Target, a bacterial UPF0175 family protein (possibly a single domain of it): MPLKKIELSFPSEVLEMLATTYQDNADVIKEAAVLELYREGKISSGKAAEMLGMDRFEFIKYAGKKGIPFIRITPEELEEEVRLLEKI

Starting antibody Fv, heavy and light chains: VH: EVKLEESGGGLVQPGGSMKLSCAASGFTFSNSRMDWVRQSPEKGLEWVAEIYPKKLLSATNYAESVKGRFTISRDDSRSVVYLQMNNLKPEDTGIYYCTGGGQSYWGQGTTLTVSS VL: DIVLTQSPASLAVSLGQRATISCRASESVIQDGISLMNWFQQKAGQPPKFLIYAASNLLSGVPARFSGSGSGTDFSLIIHPVEEDDTAVYFCQQEKSITDTFGGGTKLEIK

The predicted pose of the binder on its target:
Amino acid sequence: MPLKKIELSFPSEVLEMLATTYQDNADVIKEAAVLELYREGKISSGKAAEMLGMDRFEFIKYAGKKGIPFIRITPEELEEEVRLLEKI
Amino acid sequence: EVKLEESGGGLVQPGGSMKLSCAASGFTFSNSRMDWVRQSPEKGLEWVAEIYPKKLLSATNYAESVKGRFTISRDDSRSVVYLQMNNLKPEDTGIYYCTGGGQSYWGQGTTLTVSS
Amino acid sequence: DIVLTQSPASLAVSLGQRATISCRASESVIQDGISLMNWFQQKAGQPPKFLIYAASNLLSGVPARFSGSGSGTDFSLIIHPVEEDDTAVYFCQQEKSITDTFGGGTKLEIK
């Protein structure tokens, strides 16, 4: 995947709410973007982990604890999960 | 060789405070999730807190039983993780282990006793 | 909190035989299709040692005679063949919920 850089401008008070340094702000924004792509299902857990420099299983744990995203399941698929649990 | 060395345990009265330290070496501390885990005869193993690397903004999570009373922090320049414990209760008594690398590495533990 | 119930509380197994330790979770520990269930070994006077992550993946340096199975709520740690060095307490741990929890432990003795 080719790397490209972008330059973004924010009001200073927004940057202060994000983090204490500009490098920390970049890390916050990068993480938010990667987690959103993962939540939307546009990238796999493996690709998301690679982009954040994490082990894949650490990423899955981390994302789950932030509430992001274990739900790309339809109501129909959820009902099937419940039926399987009831058989056990 | 990975080494984790806890310190700061001891005897403290209920309602008191204590700060534990864990000195780490032999792995890339700044990239490691660090945890505190405690063990007692009454409750067995209990996870207490975790702190993620700086690139994940040193995000923290706490067990519900310690939330609001305990604070985990890290100093990457010194390769040390801390656990500040306030308003201590008898049920906080136990051996406190420091872990690194997502619990791949464990220290030998430091004993905290909360008793009158 | 997700409650982990281990069984049996203790077992004695002859050298060379199979030991099976069960862990049942009060609710599913699946996250993104992966069961976030781990296993640890603790020998007397030592801290726990990480053996298995995500139900069935052995950590580096763990002997192949250890294996893990299960998904969702029901999990097993299997040791075969059992060796004298395996005398220890074994714990399961889930990492799905914000508060990680451990099972109560299973003591394995070689008879």

The site was largely helical. On the target, Phe57, Ile60 and Tyr62 offered nonpolar surface among the charged Glu58, Lys61 and Lys65, with Asp24 and Val28 on another helical stretch. Numbering is sequential along each chain, not by an antibody scheme. All structures and binding outcomes here were computed, and none was measured.

## Design 1

The edits were heavy Asn31→Glu + light Leu36→Met. Asn31 had no steady target contact, while Leu36 lay against target Ile60. The predicted effect on binding was positive, and this became the parent sequence.

Glu31 also stayed free, but Met36 reached target Phe57 and Lys61 as well as Ile60. Its longer, flexible side chain may have filled this patch better, though neither edit was tested alone.

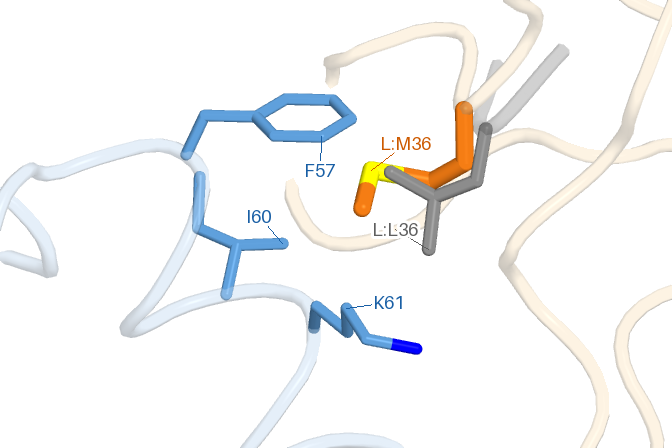
Light Leu36→Met beside target Phe57, Ile60 and Lys61, with the old side chain gray, the new one orange and target residues blue. These views use one predicted model apiece and draw its polar contacts as dashes; some don't hold up in repeat predictions, and the text doesn't count them.

## Design 2

Heavy Glu50→Asp + heavy Tyr52→Asp changed two CDR-H2 residues. Glu50 had formed salt bridges with target Lys61 and Lys65, and Tyr52 had rested on target Tyr62. Versus the parent sequence, this was predicted to be the weaker binder, and it was dropped.

Asp50 bridged only Lys65, Asp52 grazed Tyr62, and heavy Arg33 lost its bridge to target Glu58. The shorter acid probably could not span both lysines.

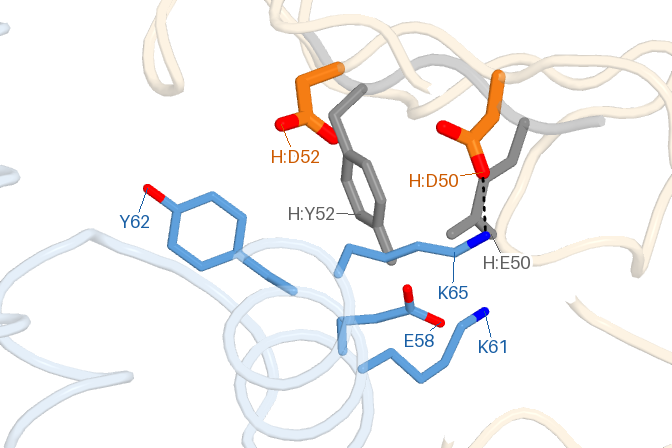
Heavy Glu50→Asp + Tyr52→Asp with target Glu58, Lys61, Tyr62 and Lys65.

## Design 3

Next came heavy Arg33→Tyr + heavy Tyr52→Asn. Arg33 had paired with target Glu58 and lain along Lys61, despite their like charges; Tyr52 had touched Tyr62. With these edits, the modelled binder held the target far less firmly, and the parent sequence stayed.

The complex could not be placed reliably, leaving no contacts to interpret. Losing the charge opposite Glu58 was one plausible cause.

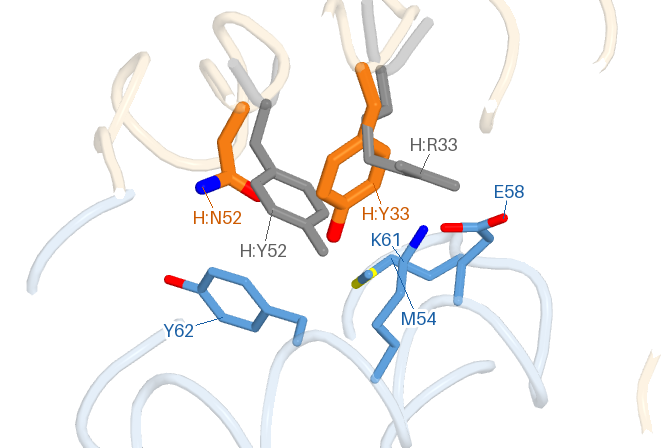
Heavy Arg33→Tyr + Tyr52→Asn with target Met54, Glu58, Lys61 and Tyr62.

## Design 4

Heavy Glu50→Met + heavy Leu57→Gly replaced the acid between target Lys61 and Lys65 and a leucine touching target Val28. This yielded a binder predicted to grip far less firmly than the parent sequence, and it was discarded.

No trustworthy binding geometry emerged. Methionine cannot form salt bridges and glycine has no side chain to pack, so either edit could have contributed.

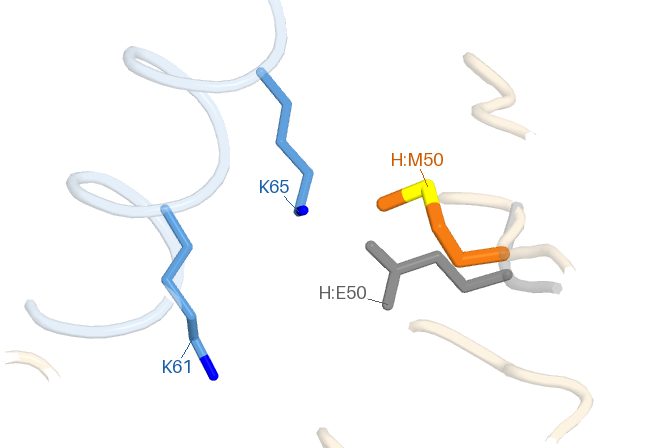
Heavy Glu50→Met beside target Lys61 and Lys65.

## Design 5

Light Glu95→Val changed a CDR-L3 residue that had lain against target Lys61 and formed a salt bridge with it. The variant was predicted to engage the target more strongly than the parent sequence, and replaced it.

Val95 kept the packing on Lys61 and added target Phe57. Lys61 already had two other acidic partners, so a nonpolar group beside the phenyl ring was probably worth more than another charge.

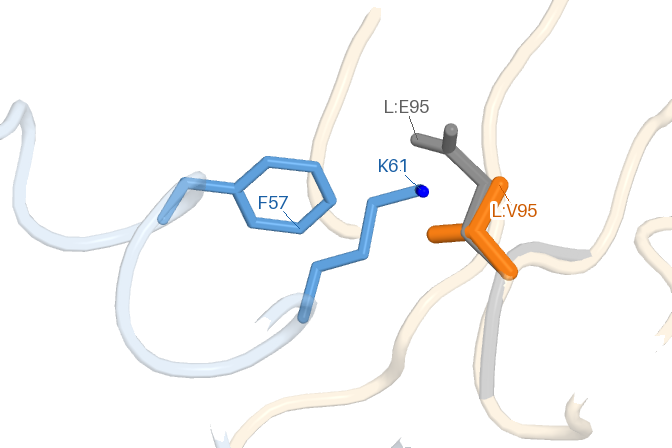
Light Glu95→Val with target Phe57 and Lys61, the old binder overlaid on the new pose.

## Design 6

The edits were light Tyr53→Arg + light Asp100→Glu. Tyr53, in the framework, had touched target Phe57, and Asp100 had bridged target Lys61 and Lys65. The computed effect on binding was positive, and both edits entered the parent sequence.

Arg53 still met Phe57 and gained a salt bridge to target Asp55. Glu100 kept both bridges and also packed against Lys65. The new charge pair, the longer acid, or both could have helped.

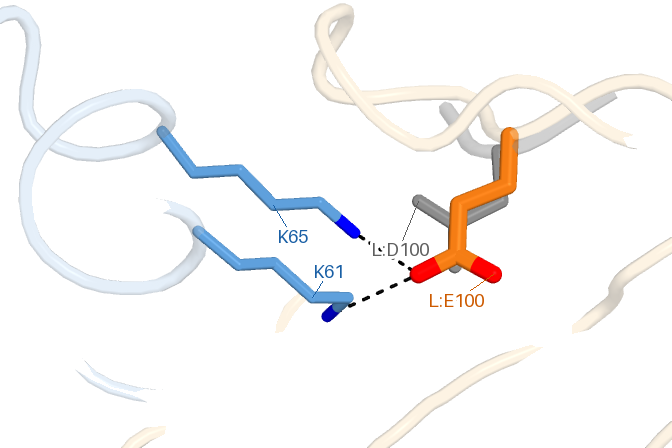
Light Asp100→Glu beside target Lys61 and Lys65.

## Design 7

Heavy Tyr52→Val + heavy Leu56→Ile altered two neighbours of target Tyr62. Tyr52 by now also hydrogen-bonded to target Lys61, and Leu56 also touched target Met54. This was predicted to be a much weaker binder than the parent sequence, which stood.

Val52 touched only Tyr62. Ile56 kept Met54 but met Tyr62 through a backbone hydrogen bond instead of packing, and heavy Lys54 lost its bridge to target Asp24. The β-branched side chains may have shifted the loop.

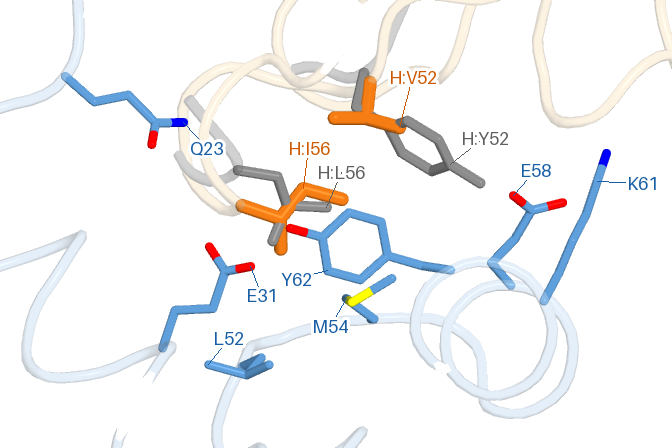
Heavy Tyr52→Val + Leu56→Ile with target residues including Met54, Lys61 and Tyr62.

## Design 8

Light Ala54→Asp + light Glu100→Ser changed an alanine against target Phe57 and an acid bridging Lys61 and Lys65. In the model, this binder held the target much less firmly, and neither edit was kept.

Ser100 made no lasting contact, while Asp54 set a charge against the Phe57 ring. Both the lost salt bridges and that mismatch were plausible costs.

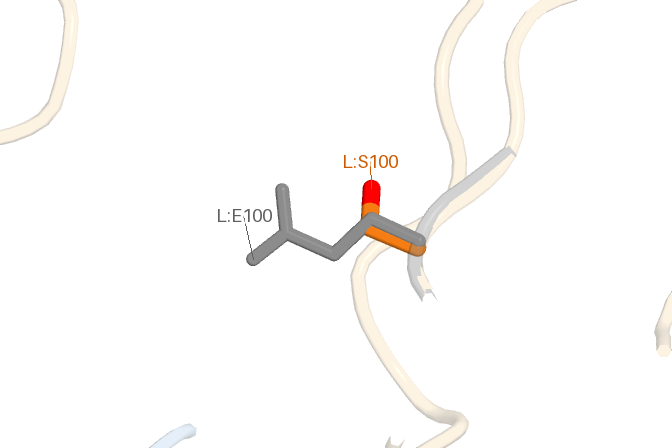
Light Glu100→Ser, the old binder overlaid on the new pose, with no target residue near enough to draw.

## Design 9

Heavy Glu50→Ile was the only edit, at the other acid bridging target Lys61 and Lys65. It yielded a far looser predicted grip than the parent sequence had, and was rejected.

Ile50 still packed against Lys65 but formed no salt bridges, and heavy Arg33 and Tyr52 lost contacts with Lys61. Together with the Asp and Met variants, this suggested that the position needed both charge and reach.

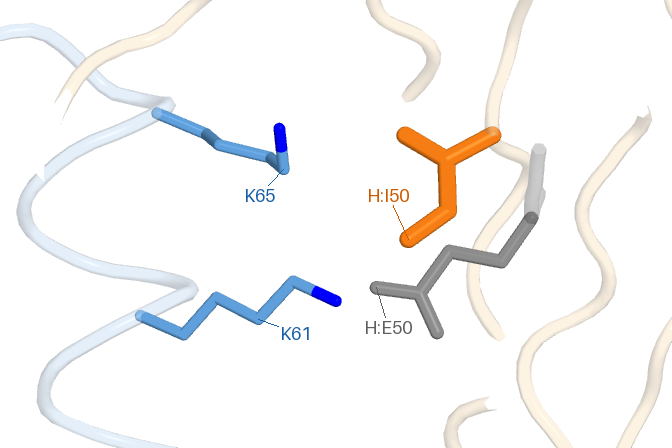
Heavy Glu50→Ile beside target Lys61 and Lys65.

## Design 10

The edits were heavy Leu57→Thr + light Asp32→Pro. Leu57 had touched target Val28; Asp32 had met target Tyr38 and Ile60 and hydrogen-bonded to Ser45. The variant was predicted to engage about as strongly as the parent sequence, which was retained.

Thr57 preserved the Val28 contact, and Pro32 exchanged the old partners for target Phe70. Neither original side chain appeared essential, although opposing effects could have cancelled.

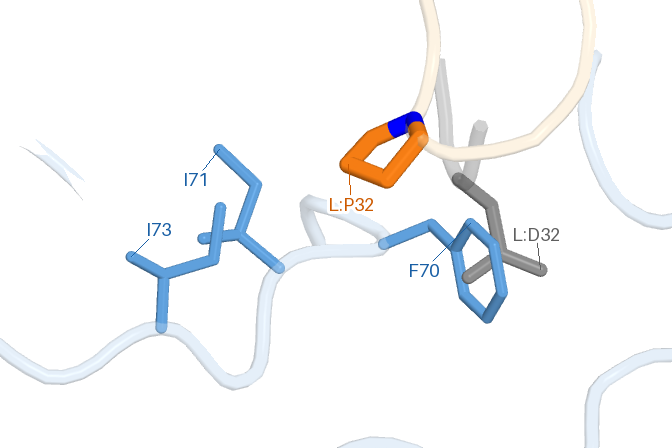
Light Asp32→Pro with target Phe70, Ile71 and Ile73, the old binder overlaid on the new pose.

## Design 11

Light Asn38→Gln lengthened a residue that had only brushed target Phe57. The predicted effect on binding was roughly neutral, and the parent sequence stayed.

Gln38 likewise skimmed Phe57, so the extra methylene apparently found nothing useful.

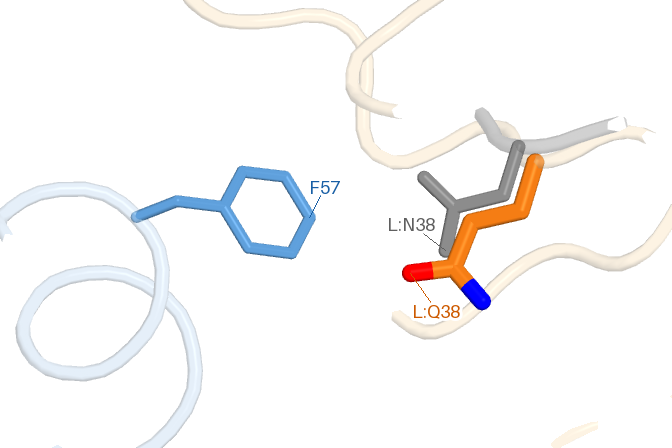
Light Asn38→Gln near target Phe57.

## Design 12

Light Ile98→Gln changed a residue that had packed against target Lys65 and hydrogen-bonded to it through the binder's backbone. This was predicted to be about as good a binder as the parent sequence, and was not adopted.

Gln98 kept both contacts and added a hydrogen bond to the Lys65 backbone. That bond may only have repaid the cost of drawing an amide out of water.

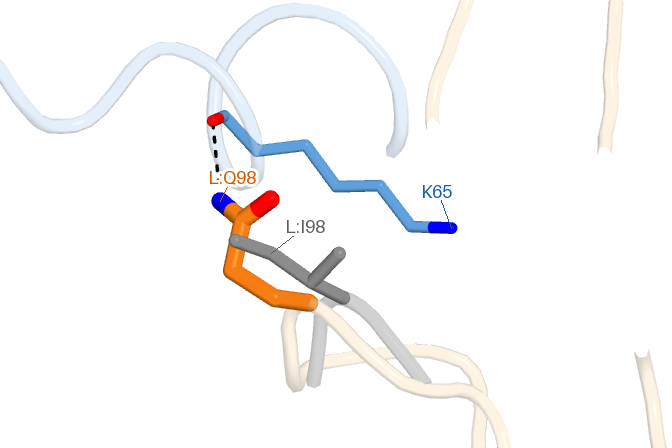
Light Ile98→Gln beside target Lys65.

## Design 13

Light Ile98→Val shortened the same neighbour of target Lys65. With this edit, the modelled binder held the target about as firmly, and the parent sequence was unchanged.

Val98 retained the packing and the backbone hydrogen bond. Ile, Gln and Val all shared that bond, suggesting that the main chain mattered more here than the side chain.

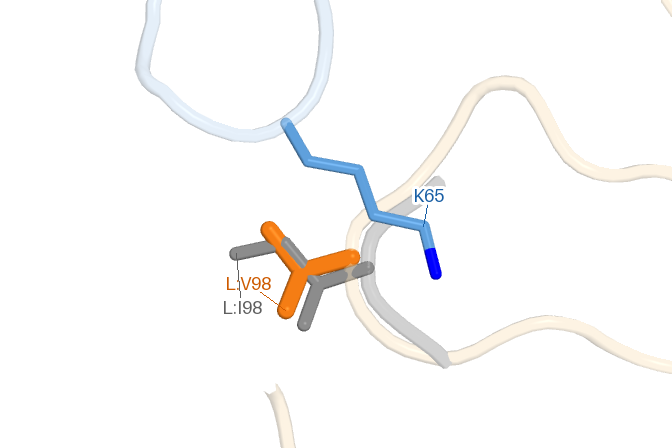
Light Ile98→Val beside target Lys65.

## Design 14

Heavy Tyr52→Asn + heavy Leu57→Val changed the tyrosine contacting target Lys61 and Tyr62 and the leucine on Val28. The resulting binder was predicted to grip about as firmly as the parent sequence, which remained in place.

Asn52 kept Tyr62 but lost the Lys61 hydrogen bond. Val57 touched target Val28 and Glu31, and its backbone bonded to Glu31 and Tyr62; heavy Ser58 also gained contacts with Tyr62. These gains may have compensated. Tolerance of Asn52 here pointed tentatively to Arg33→Tyr as the problem in design 3.

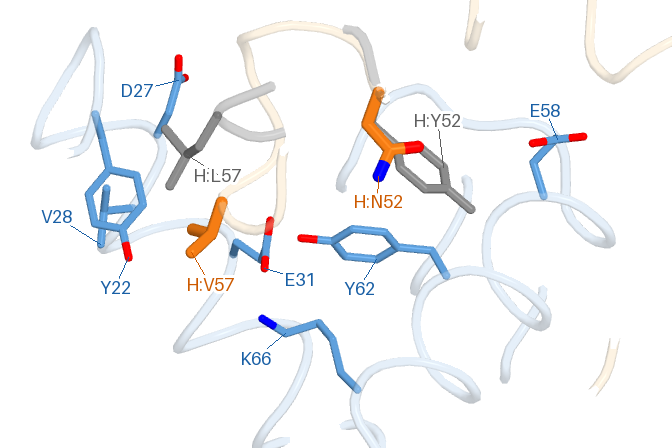
Heavy Tyr52→Asn + Leu57→Val with target residues including Val28, Glu31 and Tyr62.

## Design 15

The edits were heavy Tyr52→Leu + light Asn38→Asp. Tyr52 had contacted target Lys61 and Tyr62, while Asn38 had grazed Phe57. Predicted engagement was far weaker than for the parent sequence, and the design was dropped.

Leu52 touched only Tyr62, and Asp38 had no stable contact. The salt bridges from heavy Glu50 to Lys61 and heavy Lys54 to target Asp24 disappeared. A disturbed CDR-H2 or an acid near Phe57 might have been responsible.

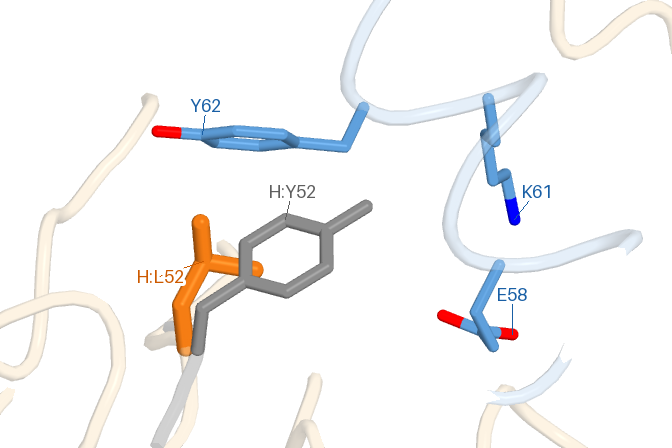
Heavy Tyr52→Leu with target Glu58, Lys61 and Tyr62.

## Design 16

Heavy Arg33→Lys + heavy Leu56→Met changed the partner of target Glu58 and a residue lying on target Met54 and Tyr62. The predicted effect on binding was strongly negative, and the parent sequence stood.

Met56 kept both contacts. Lys33 lost the Glu58 bridge yet stayed near the like charge of target Lys61, which lost its bonds to heavy Glu50 and Tyr52. Arginine's reach and broad guanidinium group probably mattered, though that edit was not isolated.

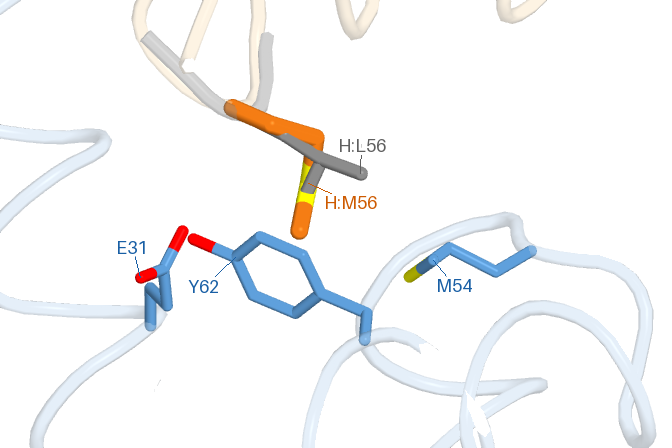
Heavy Leu56→Met with target Glu31, Met54 and Tyr62.

## What the predictions favored

The best sequence was design 6, carrying heavy Asn31→Glu + light Leu36→Met + light Tyr53→Arg + light Glu95→Val + light Asp100→Glu. It was predicted to bind far better than the start, with moderate confidence in the interface.

Final sequence: VH: EVKLEESGGGLVQPGGSMKLSCAASGFTFSESRMDWVRQSPEKGLEWVAEIYPKKLLSATNYAESVKGRFTISRDDSRSVVYLQMNNLKPEDTGIYYCTGGGQSYWGQGTTLTVSS VL: DIVLTQSPASLAVSLGQRATISCRASESVIQDGISMMNWFQQKAGQPPKFLIRAASNLLSGVPARFSGSGSGTDFSLIIHPVEEDDTAVYFCQQVKSITETFGGGTKLEIK

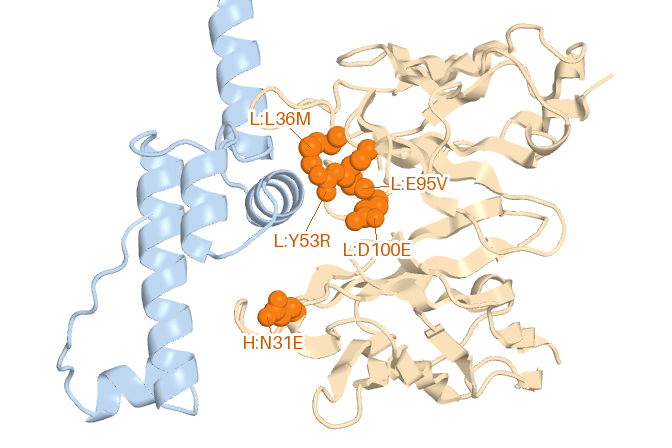
The final complex, with the target pale blue, the binder pale orange and side chains differing from the start as orange spheres.

The predictions favored acids facing target Lys61 and Lys65: glutamate at heavy 50, the best-supported requirement, and an acid at light 100. They favored arginine at heavy 33 opposite Glu58 and, less certainly, at light 53 opposite Asp55. The patch around Phe57 and Ile60 suited nonpolar side chains, with valine at light 95 and methionine at light 36. Light 98 tolerated several side chains, and heavy 57 accepted threonine or valine in paired edits.

The changes to avoid were shortening or neutralizing heavy Glu50 and, on evidence from paired edits only, replacing heavy Arg33, removing the light 100 charge or placing acids near Phe57. At target Tyr62 and Met54, the predictions favored keeping heavy Tyr52 and Leu56, with Asn52 tolerated only alongside Val57.